Target, head decoration protein: MALFHTKVGLRGFHFEDFHLTFTLAAGIVAADAGKAVSLDTSAPNKVKLAGDGDTIVGRLATVEDRKVEGQLVGAVALKFANTLPIKAGQVVAVGDTVVGAGGGEVKKATAADPSKNFVGEIIGSEAVVVLI

Starting antibody Fv, numbered sequentially along each chain: VH: EVQLEESGGGLVTPGGSLRLSCAASGYTIRHYYMSWVRQTPEKRLEWVAFIRTVGGPASYPDTVKGRFTISRDDAKNTLYLQMSSLQSEDTAMYYCTRDDQPGFAYWGRGTTLTVSS VL: QAVVTQESALTTSPGETVTLTCRSSTGAVTDDNYANWVQEKPDHLFTGLIGAASYRNAGVPVRFSGSLIGGKAALTITGAQTEDEAIYFCALTYDDHWVFGGGTKLTVL

Computed backbone of the complex, before any changes:
Amino acid sequence: MALFHTKVGLRGFHFEDFHLTFTLAAGIVAADAGKAVSLDTSAPNKVKLAGDGDTIVGRLATVEDRKVEGQLVGAVALKFANTLPIKAGQVVAVGDTVVGAGGGEVKKATAADPSKNFVGEIIGSEAVVVLI
Amino acid sequence: EVQLEESGGGLVTPGGSLRLSCAASGYTIRHYYMSWVRQTPEKRLEWVAFIRTVGGPASYPDTVKGRFTISRDDAKNTLYLQMSSLQSEDTAMYYCTRDDQPGFAYWGRGTTLTVSS
Amino acid sequence: QAVVTQESALTTSPGETVTLTCRSSTGAVTDDNYANWVQEKPDHLFTGLIGAASYRNAGVPVRFSGSLIGGKAALTITGAQTEDEAIYFCALTYDDHWVFGGGTKLTVL
Repeated sequence: MALFHTKVGLRGFHFEDFHLTFTLAAGIVAADAGKAVSLDTSAPNKVKLAGDGDTIVGRLATVEDRKVEGQLVGAVALKFANTLPIKAGQVVAVGDTVVGAGGGEVKKATAADPSKNFVGEIIGSEAVVVLI
Repeated sequence: EVQLEESGGGLVTPGGSLRLSCAASGYTIRHYYMSWVRQTPEKRLEWVAFIRTVGGPASYPDTVKGRFTISRDDAKNTLYLQMSSLQSEDTAMYYCTRDDQPGFAYWGRGTTLTVSS
Repeated sequence: QAVVTQESALTTSPGETVTLTCRSSTGAVTDDNYANWVQEKPDHLFTGLIGAASYRNAGVPVRFSGSLIGGKAALTITGAQTEDEAIYFCALTYDDHWVFGGGTKLTVL
């Protein structure tokens, strides 16, 4: 049923649990909220928009530019069941594991991934990804 | 049933501006990537704009970059194409399309833009 | 700037297998080009057939298949029917940009 499918992300109680604040890689803006992030190993406690093939560590929730401290910070959901944008042109199915595809978009993983996330639903150009 | 209905086409003189609209029905556009594609009088298809569901830049070919702006109003279930500095080579039938993963799955019937003096 | 090239016209007969090709000026067509096939019927009726080189959109007859062969994207119609007479466009992505081919007019006689 189309109605049941279309409500999972909105009325199906999309779920974000266990947020931590991270330093964000330069160039991330408020409009990037809702994208996948991976670890940025250039500094402690830092994330970047998930690059091609990156293991997803979280979903970006907020972006805050702390001008006084000279830092870009944001809340990241580390456990969630919520939408992530699929890389245009990619095909992802329910039950797939996803990895980064660049710019915080996702694609189907072709090998085992440490996150062990899975796709619970496809809603248009987005996948509801479960990371618990 | 998914339907896409373009509107707002017409006759414009060179240098003019026009906004196209695409009303979607049978689904909500919130979770769908969408594009504008045009067919020239020579029957060539040209992609002109792409918009994502989550923020980030829209994409445009160099031929229209800086002159065209794609936008979406998810509350009105409507896609827009704001065009400015129109030139004769912008004359075409303009279609909105929906990405059903993958690609250009659904198309509207188009709206005609004619740019002439 | 990339150029996408297709046969201008092909003729086939009902029941025959026909293959349309799509070539990139930049080199071999790969999975990173996410090849799309779109059908145009009169009057300006456009339908997406194939995406990501080989994925058939919902409702598209199984006689349509997509593949990457010999450095090109290919659309194969196995057992062509008279209603398949149409113009077929391919599109390739280059990063976030799409480029359409010139289209192949398929005649089924």

The structures and binding changes described here were computed predictions, not measurements.

## Candidate 1: VL T93D

VL T93D was likely a wash for predicted binding. Thr93, in CDR-L3, had no persistent contact with the target, and the aspartate only grazed target Ala88. The added carboxylate found no charged or hydrogen-bonding partner across the interface, and the starting design remained the reference.

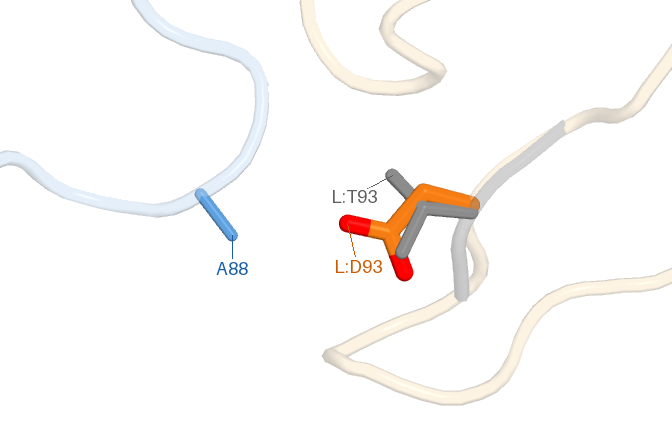
VL T93D beside target Ala88, with the old side chain in gray, the new one in orange and the target in blue. Dashes in these pictures mark polar contacts in a single prediction; the description keeps to bonds found in a majority of the models.

## Candidate 2: VH V54T

Relative to the reference, VH V54T weakened the predicted association with the target. Val54, in CDR-H2, had rested against target Lys35, whereas the threonine variant could not be placed reliably. Threonine has nearly the shape of valine but exchanges a methyl for a hydroxyl, which suggested that the site preferred a nonpolar surface against the lysine's hydrocarbon stem.

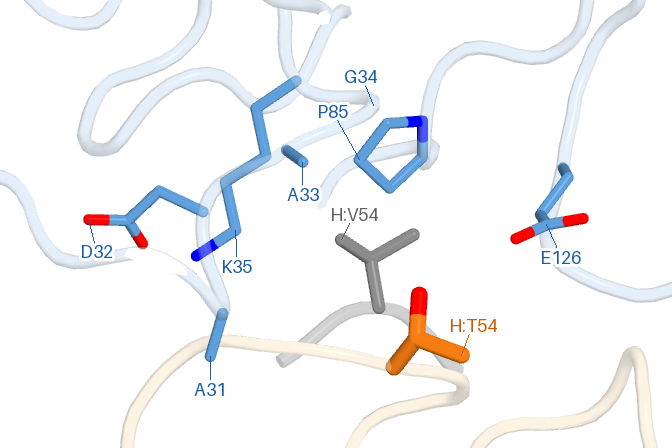
VH V54T with target Ala31 through Lys35, Pro85 and Glu126.

## Candidate 3: VH Y33F

VH Y33F was predicted to render the antibody less potent at binding. Tyr33, in CDR-H1, had lain against target Ile86, Ala88 and Ser125, hydrogen-bonding through its hydroxyl to the Ile86 backbone and through its own backbone to Ser125. Phenylalanine gave no dependable binding geometry. Because the mutation removed only the hydroxyl, the bond to Ile86 was probably an important anchor.

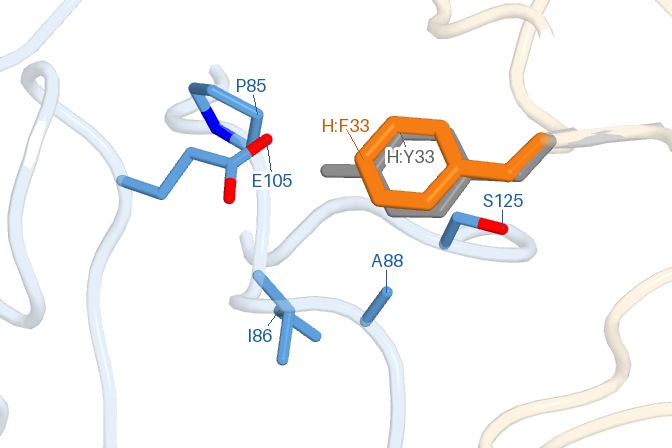
VH Y33F with target Ile86, Ala88 and Ser125.

## Candidate 4: VH H31T

VH H31T was a likely setback for modelled binding. His31, in CDR-H1, had touched target Ile123, hydrogen-bonded to Glu126 and paired backbone to backbone with Ser125. The variant's position on the target was uncertain. A short, branched threonine may have been unable to reach both Ile123 and Glu126 as the imidazole had.

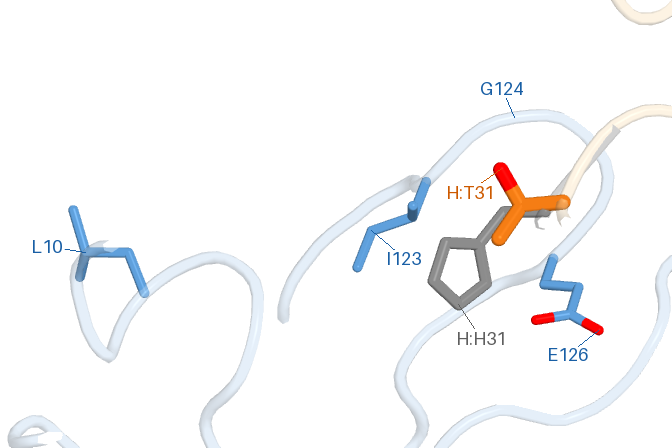
VH H31T with target Leu10, Ile123, Gly124 and Glu126.

## Candidate 5: VH R30S

Compared with the reference, VH R30S weakened the computed association. Arg30, in CDR-H1, had made no lasting contact with the target, yet the serine variant yielded no trustworthy complex. The contacts did not explain the loss.

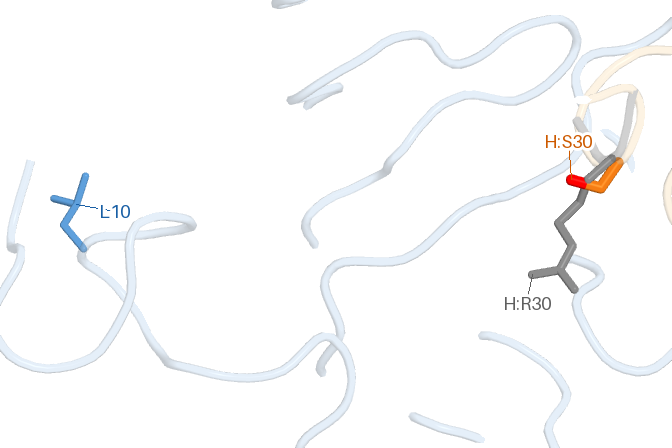
VH R30S with target Leu10.

## Candidate 6: VH T53S

VH T53S left the antibody about as potent a binder in the prediction. Like threonine, serine at this CDR-H2 position lay against target Glu126 and hydrogen-bonded to it, so the methyl group appeared dispensable. Elsewhere, VH Tyr33 gained contact with target Pro85 and VH Val54 with target Gly34, without evident benefit. The mutation was not retained.

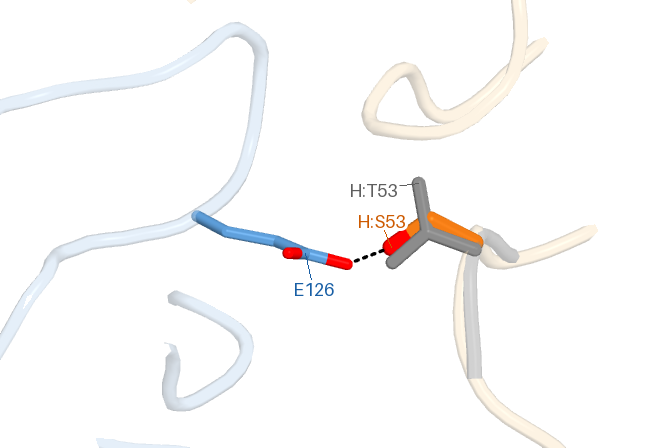
VH T53S with target Glu126.

## Candidate 7: VH D99E

VH D99E probably made little difference to predicted binding. Asp99, in CDR-H3, had hydrogen-bonded through its backbone to target Ser125. The longer glutamate kept the charge but only brushed target Ala88 and Ser125. The contacts left it unclear why losing the bond cost so little, and the starting design stayed the reference.

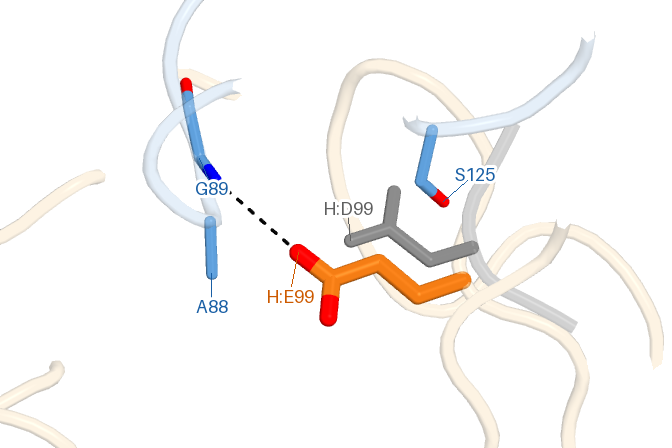
VH D99E with target Ala88, Gly89 and Ser125.

## Candidate 8: VH R30S/G103N

Relative to the reference, VH R30S/G103N greatly strengthened the predicted association. Ser30, like the arginine before it, had no regular partner on the target. In CDR-H3, however, Asn103 formed a hydrogen bond to the backbone of target Gly89, where Gly103 had made no sustained contact. VL Tyr34 gained contact with target Lys87 but lost its hydrogen bond to Gln90, while VH Thr53 and VH Pro102 lost their packing against target Glu126 and Val91, respectively.

Since R30S alone had been unfavorable, the gain pointed to G103N, whose amide could reach a main chain left accessible by the target's glycine. Whether Ser30 helped or hindered in this combination was not tested. Both mutations passed into the new reference.

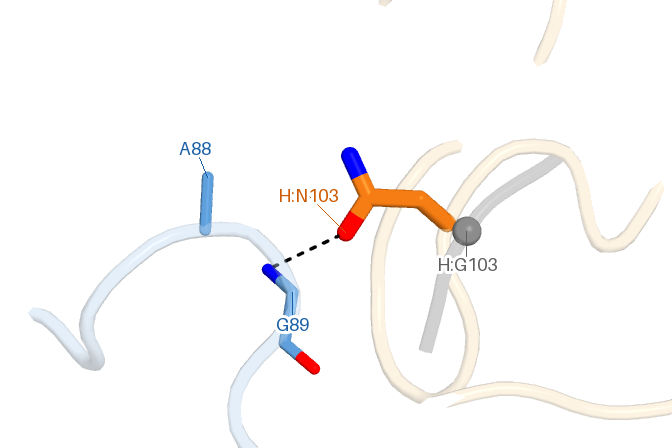
VH G103N with target Ala88 and Gly89.

## Candidate 9: VH Q101W/N103M

VH Q101W/N103M rendered the antibody a far weaker binder in the prediction. Gln101 had lain against target Val91 and hydrogen-bonded to the Val92 backbone, while Asn103 had engaged the backbone of target Gly89. With both CDR-H3 amides replaced by larger, more hydrophobic groups, no reliable arrangement emerged. Lost hydrogen bonds and crowding by the indole were plausible causes, but neither mutation could be blamed individually. Both were discarded.

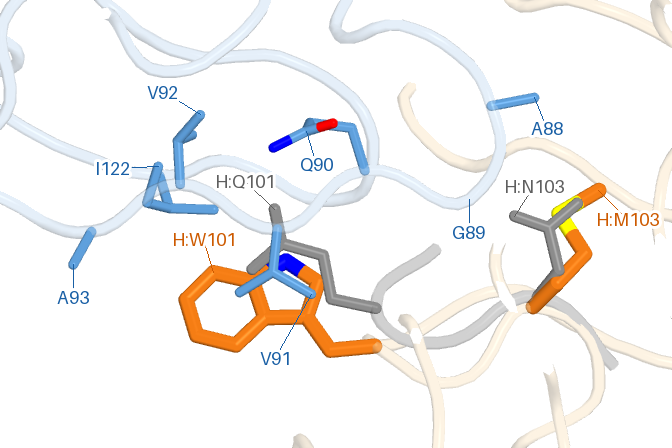
VH Q101W/N103M with target Ala88 through Ala93 and Ile122.

## Candidate 10: VH N103Q

VH N103Q was likely an improvement in computed binding. Glutamine preserved the hydrogen bond that asparagine had made to the backbone of target Gly89, so no new contact accounted for the gain. Its additional methylene may have let the amide reach the same partner with less strain. This candidate became the reference.

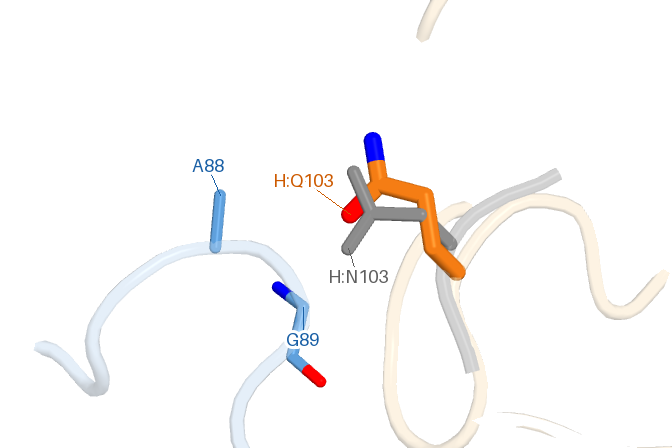
VH N103Q with target Ala88 and Gly89.

## Candidate 11: VH P57D

Against the reference, VH P57D strengthened the modelled association. Pro57, in CDR-H2, had not engaged the target consistently, whereas aspartate formed a salt bridge with target Lys35. It also approached the negatively charged target Asp32, but the attraction apparently outweighed that repulsion. Additional packing appeared between VH His31 and target Glu126, and between VH Val54 and target Gly34. Asp57 joined Ser30 and Gln103 in the reference VH.

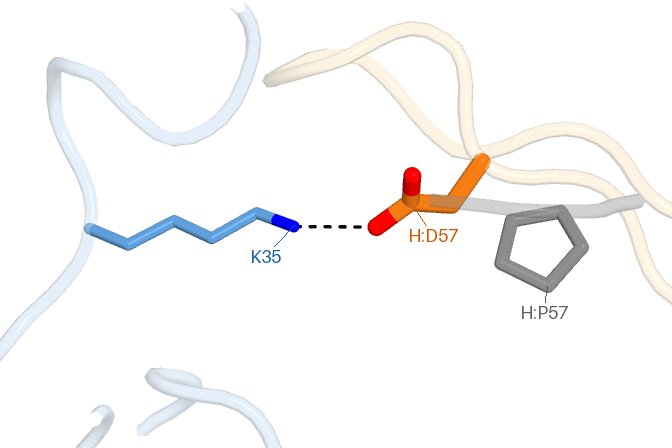
VH P57D with target Lys35.

## Candidate 12: VH Y33Q/VL Y55M

VH Y33Q/VL Y55M was predicted to make the antibody much less potent at binding. VH Tyr33 had combined a hydrogen bond to the target Ile86 backbone with packing on Ile86, Ala88 and Ser125. VL Tyr55, in CDR-L2, had rested on target Val91. The double mutant could not be positioned with confidence. Flexible chains were probably poor substitutes for these rigid rings, although their separate effects were unresolved, and both tyrosines were kept.

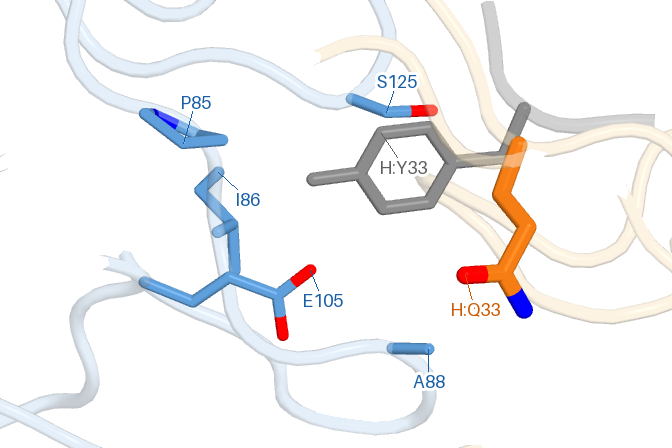
VH Y33Q, laid onto the earlier design's pose, with target Ile86, Ala88 and Ser125.

## Candidate 13: VL Y34R

VL Y34R was likely a step backward in predicted affinity. Tyr34, in CDR-L1, had lain along target Lys87, Gly89 and Gln90. Arginine preserved those contacts and added a hydrogen bond to the target Ala88 backbone, and VL Asp96 no longer sat close to the like-charged target Glu105. However, the arginine placed a positive charge next to target Lys87. That repulsion, perhaps with the loss of the aromatic ring, seemed to outweigh the gains, and the reference stood.

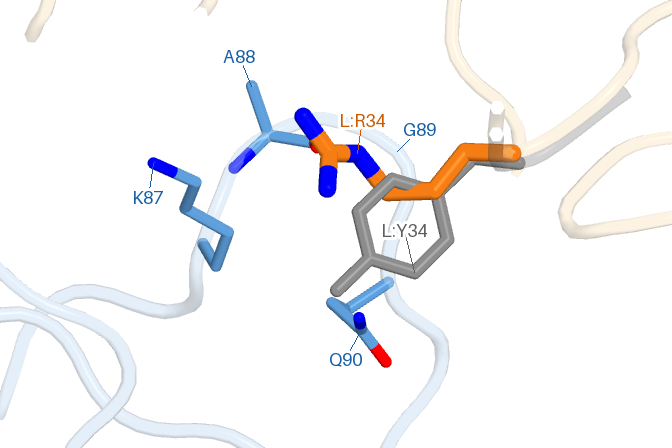
VL Y34R with target Lys87, Ala88, Gly89 and Gln90.

## Candidate 14: VL T93D

Relative to a reference that now carried VH R30S/P57D/G103Q, VL T93D weakened the predicted association. Thr93 still lacked a stable target contact, and aspartate only skimmed target Lys87 and Ala88 without forming a salt bridge. These slight contacts did not explain why a mutation tolerated in the starting design was now unfavorable. Its effect evidently depended on the surrounding sequence, and threonine was retained.

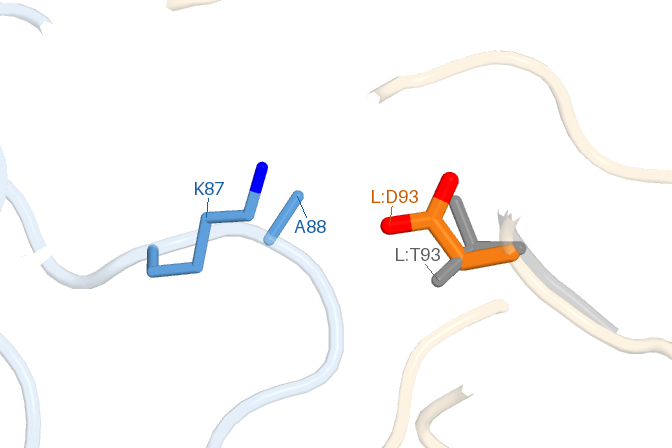
VL T93D with target Lys87 and Ala88.

## The resulting design and the target's preferences

The best design was candidate 11, which carried VH R30S/P57D/G103Q and an unchanged VL. Its predicted binding was far better than that of the starting antibody, and its interface was modelled with confidence.

Final sequence: VH: EVQLEESGGGLVTPGGSLRLSCAASGYTISHYYMSWVRQTPEKRLEWVAFIRTVGGDASYPDTVKGRFTISRDDAKNTLYLQMSSLQSEDTAMYYCTRDDQPQFAYWGRGTTLTVSS VL: QAVVTQESALTTSPGETVTLTCRSSTGAVTDDNYANWVQEKPDHLFTGLIGAASYRNAGVPVRFSGSLIGGKAALTITGAQTEDEAIYFCALTYDDHWVFGGGTKLTVL

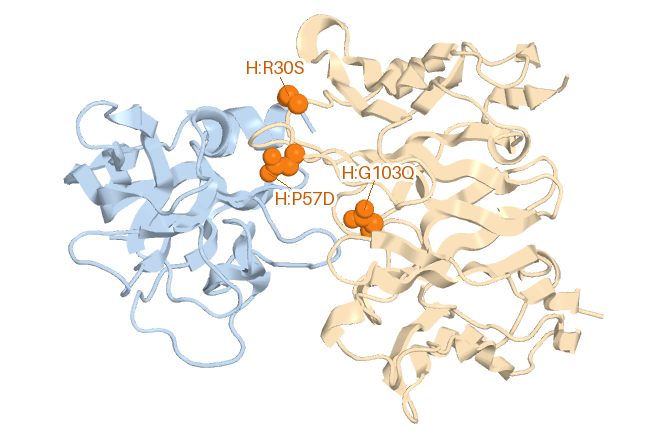
The whole final complex, with the target in pale blue, the antibody in pale orange and the side chains that differ from the start as orange spheres.

The predictions favored polar side chains that could hydrogen-bond to the target's main chain between Ile86 and Val92. These were tyrosine at VH 33, with its hydroxyl intact, and an amide at VH 103, preferably glutamine. VH Gln101 and VL Tyr55 covered target Val91 in the same stretch, though each was changed only alongside another residue.

Around target Lys35, the favored pairing was a nonpolar valine at VH 54 and an acidic aspartate at VH 57. At target Glu126, histidine was preferred to threonine at VH 31, while either threonine or serine served at VH 53. Salt bridges from VH Arg52 to target Glu105 and from VL Asp96 to target Lys87 were present in both the starting and final designs, but were never probed by mutation.

The predictions disfavored removing the groups that bonded to the target's backbone, adding a hydroxyl at VH 54, replacing VL Tyr34 with a positive charge beside target Lys87, and introducing aspartate at VL 93 in the improved design.